Substitutions in a minibinder against a DUF5318 domain-containing protein

The target, from an Actinomycetota DUF5318 domain-containing protein, had this sequence: MSSSSVRRDQAPEIDLVLDPAKPRAILEFALERNSVLAAIRSSENLVEDPCDAHPYLLKAANFHGELTTRECPVCETQPLVELRYVYGKELGPYSGRIKSKFELDQMAYRHGNLKVFVVEVCTGCSWNYLIRSYAIGDGRARKPLRRSRDWLD

The starting design, an 85-residue minibinder, had this sequence: MSAKIKRYIKRKIIEELDEYFEAWENSNLDIFSLRLFLHLIFKNAKSHILRMGLSPEEKKDLLSWVDEMYEEILKELEEEAEEEQ

The site combined target helices, loops and a strand surface rich in aromatic residues, including Tyr85, Tyr87, Phe117 and Tyr129. The binder's second helix ran across it, flanked by the first helix near target Tyr87 and the third near target Leu46. All structures were modelled, and every effect on binding was predicted from them rather than measured. Each variant was built on, and compared with, the best design so far, called the incumbent.

The p.His39Phe variant's predicted affinity stayed about level with the incumbent's. Binder His39, in the second helix, had formed a hydrogen bond to target Asp52, whereas phenylalanine rested against target Asp52 and Asn128. The binder shifted and lost some packing elsewhere. Gains and losses may have cancelled, and histidine was retained.

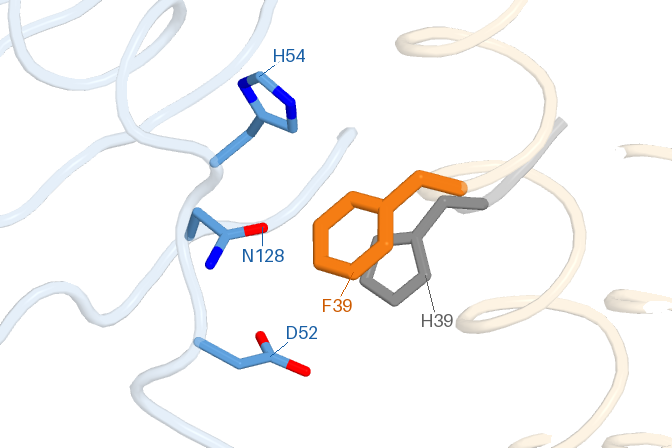
The p.His39Phe substitution, with the old side chain in gray, the new one in orange, and target Asp52, His54 and Asn128 in blue. Throughout, dashed lines are the polar contacts of just the one model drawn; the text goes by what most predictions agree on, which may be fewer bonds.

Predicted affinity for the p.Leu29Val variant was essentially unchanged. Binder Leu29, in the loop before the second helix, had no consistent contact with the target, and the smaller valine only grazed target Tyr87 and Ser95. Neither side chain appeared to contribute much, and the starting design remained the incumbent.

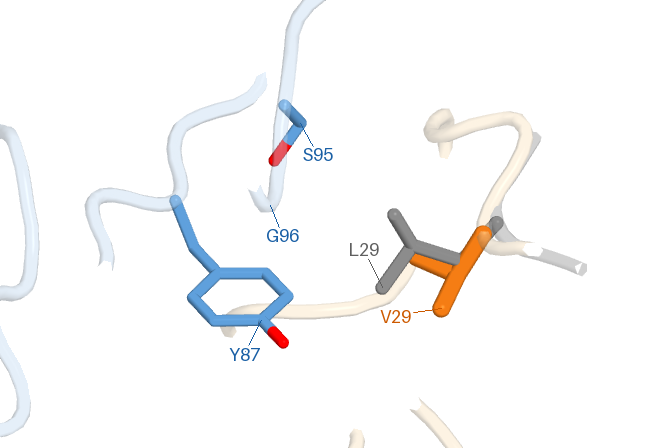
The p.Leu29Val substitution beside target Tyr87, Ser95 and Gly96.

Modelled binding by the p.Lys43Val variant trailed that of the incumbent. From the second helix, binder Lys43 had formed a salt bridge with target Asp52, hydrogen-bonded to target Asn128 and the Pro50 backbone, and lain against target Tyr129. With valine, the binder could not be placed reliably. A short, uncharged side chain presumably could not sustain that polar network, and lysine stayed.

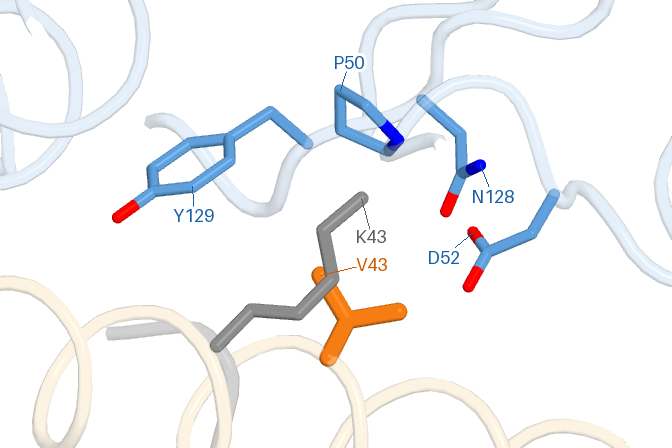
The p.Lys43Val substitution with target Pro50, Asp52, Asn128 and Tyr129.

Introduced into the incumbent, p.Leu36Val tightened predicted binding. Binder Leu36, in the second helix, had packed against target Leu57, and valine kept that contact while adding target His54. The compact, branched side chain may have fitted this patch more closely, although contacts also rearranged around binder Tyr20, Asn26 and Ser27. The substitution was carried forward.

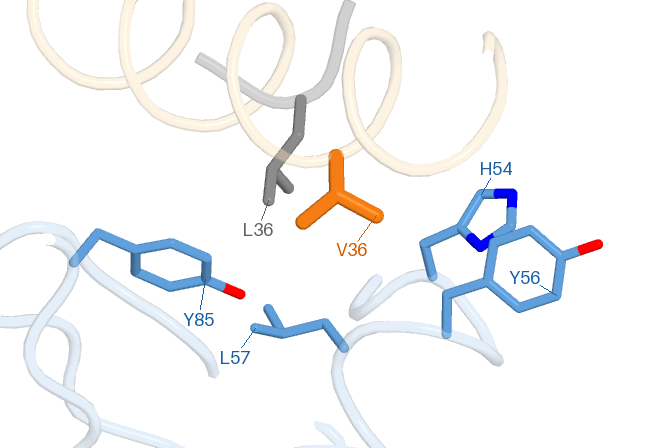
The p.Leu36Val substitution with target His54, Tyr56, Leu57 and Tyr85.

Against the incumbent, p.Lys59Glu was predicted to be weaker. Binder Lys59, in the third helix, had leaned on target Leu46, and the variant gave no dependable model of the complex. Glutamate offers less hydrocarbon for packing, and its charge may have been unwelcome near target Glu44. It was not kept.

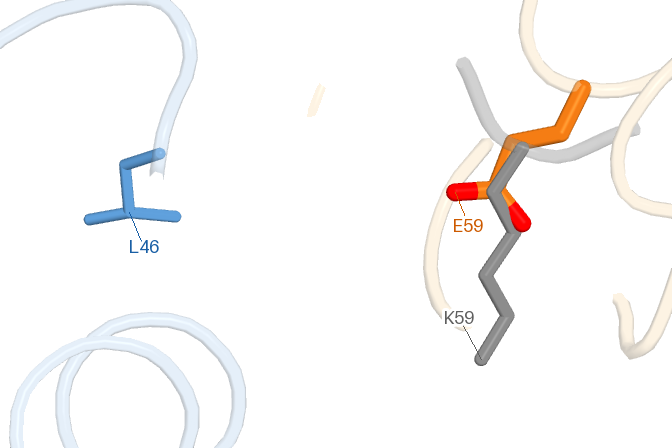
The p.Lys59Glu substitution beside target Leu46.

With p.Ile41Met on the binder, computed affinity decreased relative to the incumbent. Binder Ile41, in the second helix, had only brushed target Phe117 and Leu130, yet methionine left the binder's placement uncertain. Such marginal contacts did not explain the loss. Isoleucine was retained.

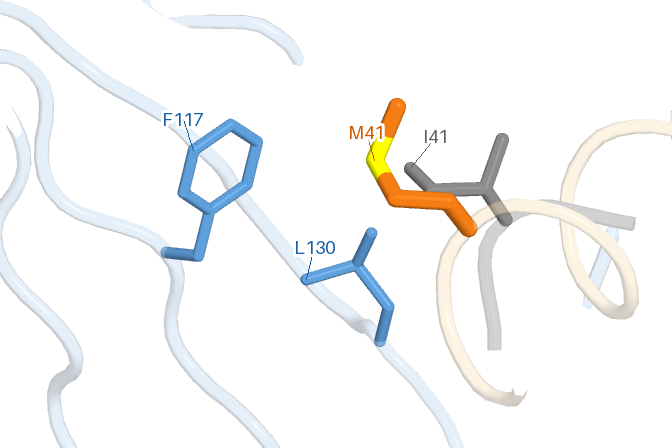
The p.Ile41Met substitution with target Phe117 and Leu130.

The p.Arg51Glu variant's predicted affinity sank below the incumbent's. Binder Arg51, late in the second helix, had packed along target Leu31, Glu32 and Ser35 and formed a salt bridge with that glutamate. The new side chain hydrogen-bonded to target Ser35 but gave up the packing and the bridge. Replacing an attractive charge with a repulsive one was a likely cause, and arginine stayed.

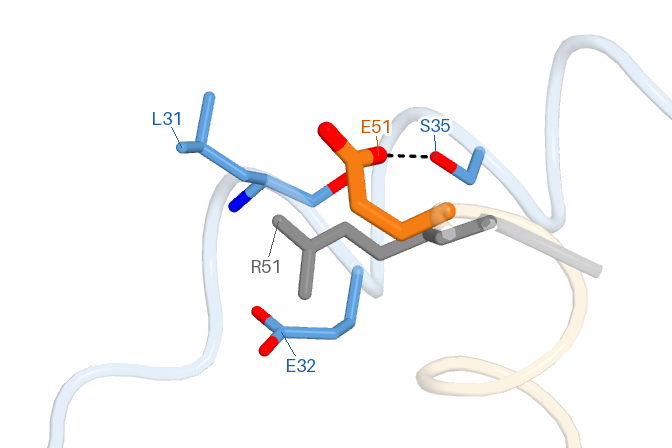
The p.Arg51Glu substitution with target Leu31, Glu32 and Ser35.

Predicted affinity for the p.Leu29Ile variant went up. In the incumbent, binder Leu29 had skimmed target Ser95 and Gly96, whereas isoleucine settled against Ser95. Binder Tyr20 also moved from target Tyr87 to Phe117, and binder His39 found new hydrogen bonds. Since valine had been neutral in the earlier background, branching near the backbone may have helped only with isoleucine's extra carbon. This variant became the incumbent.

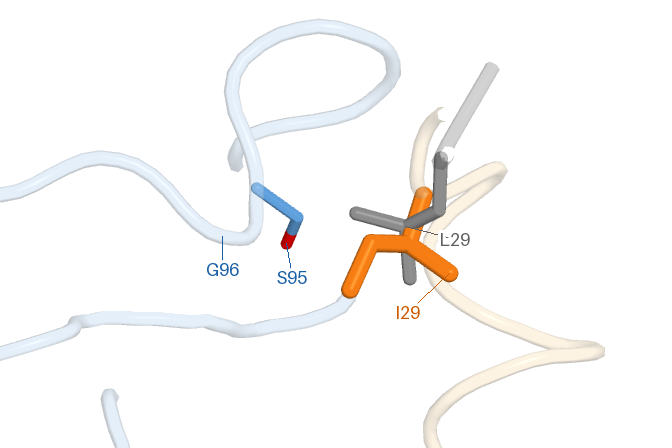
The p.Leu29Ile substitution near target Ser95 and Gly96, with the old binder superimposed on the new pose.

Computed binding by the p.Tyr20Met variant fell short of the incumbent's. Binder Tyr20, in the first helix, had rested on target Phe117, while methionine lay against target Tyr87 instead. Hydrogen bonds from binder His39 and Ser47 also disappeared. A flexible chain may have braced this aromatic surface less well than a ring, and tyrosine was kept.

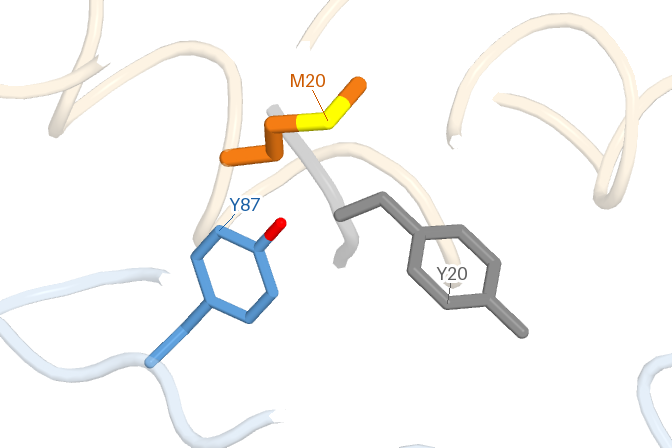
The p.Tyr20Met substitution near target Tyr87, with the old binder superimposed on the new pose.

Built into the incumbent, p.Lys59Arg greatly loosened predicted binding. Arginine preserved lysine's contact with target Leu46 and added a salt bridge to target Glu44. However, binder Pro56 came away from Glu44, and hydrogen bonds to target Ser35 and Asn128 were lost. The bulkier group may have disturbed more than its bridge repaid. With glutamate also disfavored, charge alone could not explain the preference for lysine, which stayed.

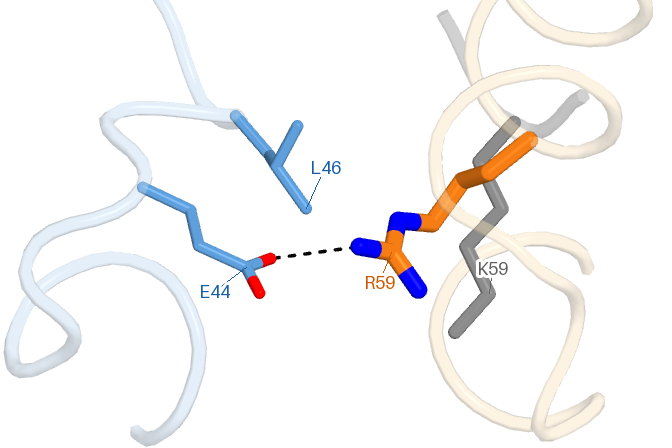
The p.Lys59Arg substitution with target Glu44 and Leu46.

Compared with the incumbent, p.Ser47Asn was predicted to be far weaker. Binder Ser47, in the second helix, had sat against target Glu32 and hydrogen-bonded to target Tyr129 and, through its own backbone, to target Ser35. No trustworthy arrangement emerged with asparagine, which may have been too large for such close quarters. The variant was discarded.

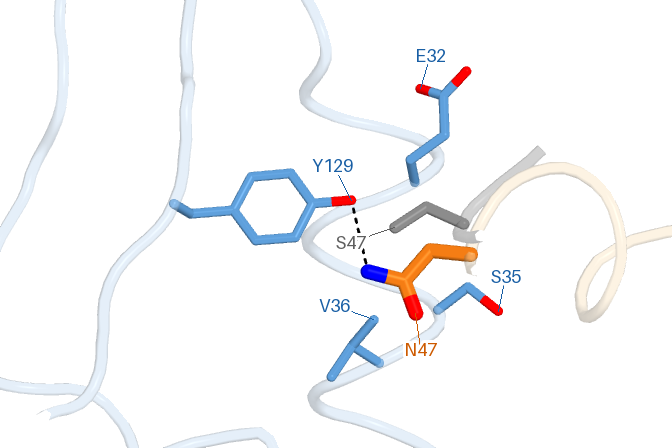
The p.Ser47Asn substitution with target Glu32, Ser35, Val36 and Tyr129.

With p.Ser47Gly on the binder, predicted affinity increased over the incumbent's. Glycine gave up serine's hydrogen bonds and made only glancing contact with target Glu32, Ser35, Val36 and Tyr129. Meanwhile, binder Phe37 gained packing against target Tyr85, and binder Asn44 against target Tyr129. Glycine usually costs helix stability, but here removing the side chain may have let the helix seat better, consistent with the asparagine result. It was carried forward.

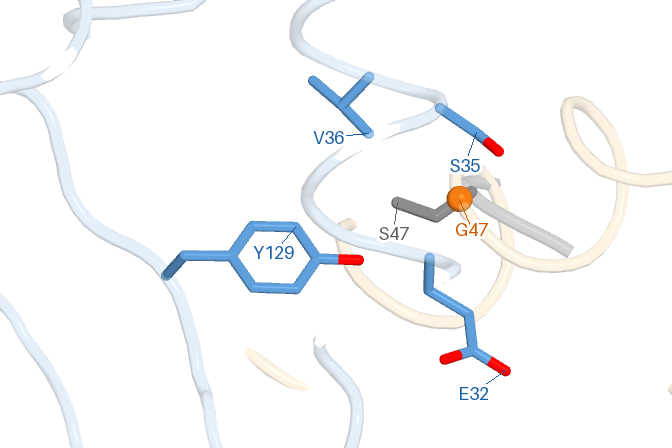
The p.Ser47Gly substitution with target Glu32, Ser35, Val36 and Tyr129.

The p.Ser27Gly variant's modelled affinity rose above the incumbent's. Binder Ser27, a loop residue, had lightly touched the target around Gly92 and Pro93, and glycine was similarly peripheral, near target Pro93 and Arg147. New packing appeared elsewhere, with binder Asn28, Arg35 and Val36 meeting target Gly92, Tyr56 and Tyr85, respectively, though binder Val36 left target His54. Glycine's backbone freedom may have allowed this adjustment, and it was kept.

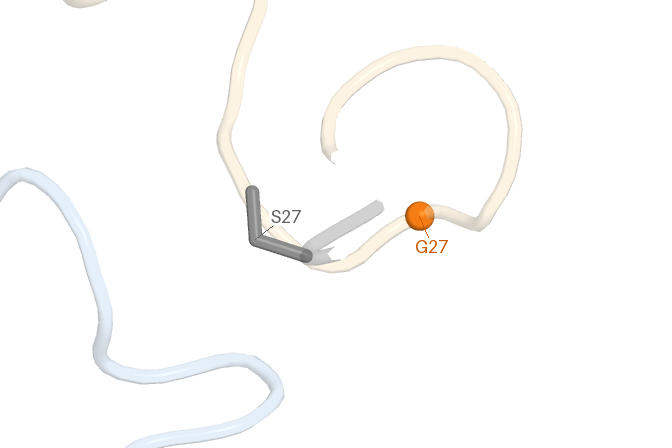
The p.Ser27Gly substitution, with the old binder superimposed on the new pose and no target residue near enough to draw.

Predicted affinity for the p.Asn44His variant stayed about the same. Binder Asn44, in the second helix, had packed against target Phe29 and Tyr129 and hydrogen-bonded to the latter. Histidine kept target Phe29 but exchanged Tyr129 for Glu32. This looked like an even trade, and the incumbent was unchanged.

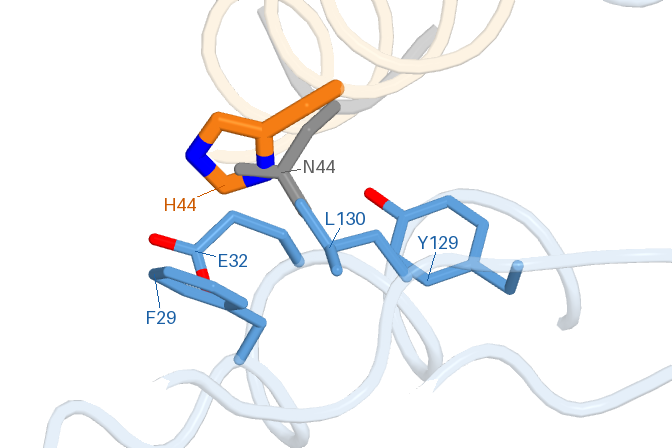
The p.Asn44His substitution with target Phe29, Glu32, Tyr129 and Leu130.

Modelled binding by the variant combining p.Arg35Tyr, p.Asn44His and p.His48Phe surpassed that of the incumbent. All lay in the second helix. Binder Tyr35 kept arginine's contact with target Tyr56 and added target His54. Binder His44 again met target Phe29 and Glu32, this time preserving the hydrogen bond to target Tyr129. Binder Phe48, like the histidine before it, scarcely reached target Glu32. Broader aromatic packing may have helped, but no single substitution could be credited, and p.Asn44His alone had been neutral. All three were carried forward.

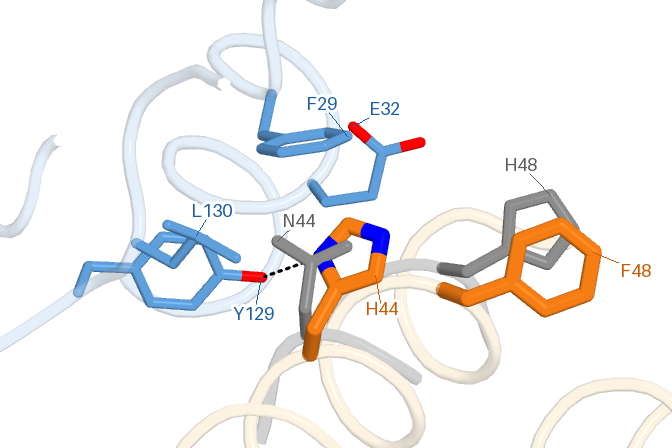
The p.Asn44His and p.His48Phe substitutions with target Phe29, Glu32, Tyr129 and Leu130.

Introduced together into the incumbent, p.Phe32Glu, p.Arg51Lys and p.Pro56Val roughly preserved predicted binding. In the second helix, binder Glu32 maintained contact with target Tyr56 and added a salt bridge to target Lys59, while binder Lys51 reproduced arginine's packing and its bridge to target Glu32. In the third helix, valine replaced proline against target Glu44. Binder Phe37 lost contact with target Phe117, perhaps offsetting the new bridge. None of these substitutions was kept.

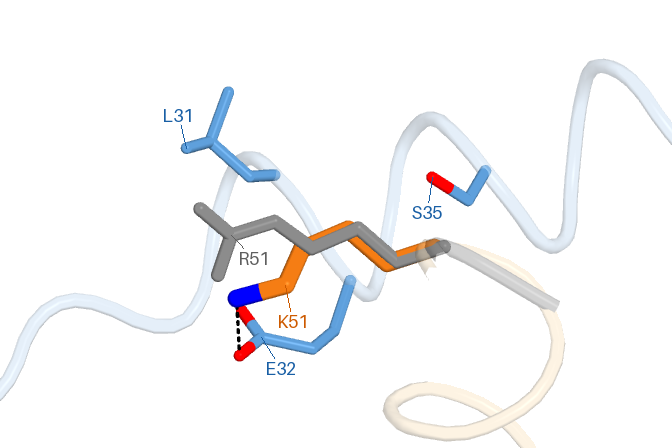
The p.Arg51Lys substitution with target Leu31, Glu32 and Ser35.

The best design overall therefore carried p.Ser27Gly, p.Leu29Ile, p.Arg35Tyr, p.Leu36Val, p.Asn44His, p.Ser47Gly and p.His48Phe. Its interface was modelled with confidence, and it was predicted to bind far better than the starting design.

Its sequence was: MSAKIKRYIKRKIIEELDEYFEAWENGNIDIFSLYVFLHLIFKHAKGFILRMGLSPEEKKDLLSWVDEMYEEILKELEEEAEEEQ

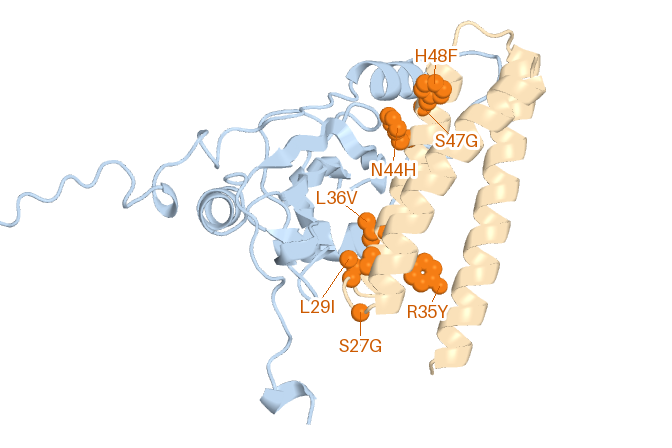
The whole final complex, with the target in pale blue, the binder in pale orange, and side chains that differ from the start as orange spheres.

Taken together, the predictions favored a binder whose second helix carried the interface with both polar anchors and close packing. Binder Lys43 supplied a long, positive side chain for target Asp52 and nearby backbone groups. Binder position 51 suited a positive charge facing target Glu32, with arginine retained and lysine tolerated in combination. Binder Val36, Phe37 and Leu40 covered the hydrophobic surface around target Leu57, Tyr85, Phe117 and Val119, and position 47 did best as glycine. Rings at binder positions 35, 44 and 48 were favored as a set.

On the flanks, the predictions favored an aromatic residue at binder position 20, glycine at 27, isoleucine at 29, and lysine at 59 against target Leu46. The binder choices they disfavored were valine at 43, a larger side chain at 47, glutamate at 51 or 59, arginine at 59, and methionine at 20 or 41. An added salt bridge was no guarantee of tighter predicted binding, whereas several gains came from smaller side chains that seemed to let their neighbors fit better.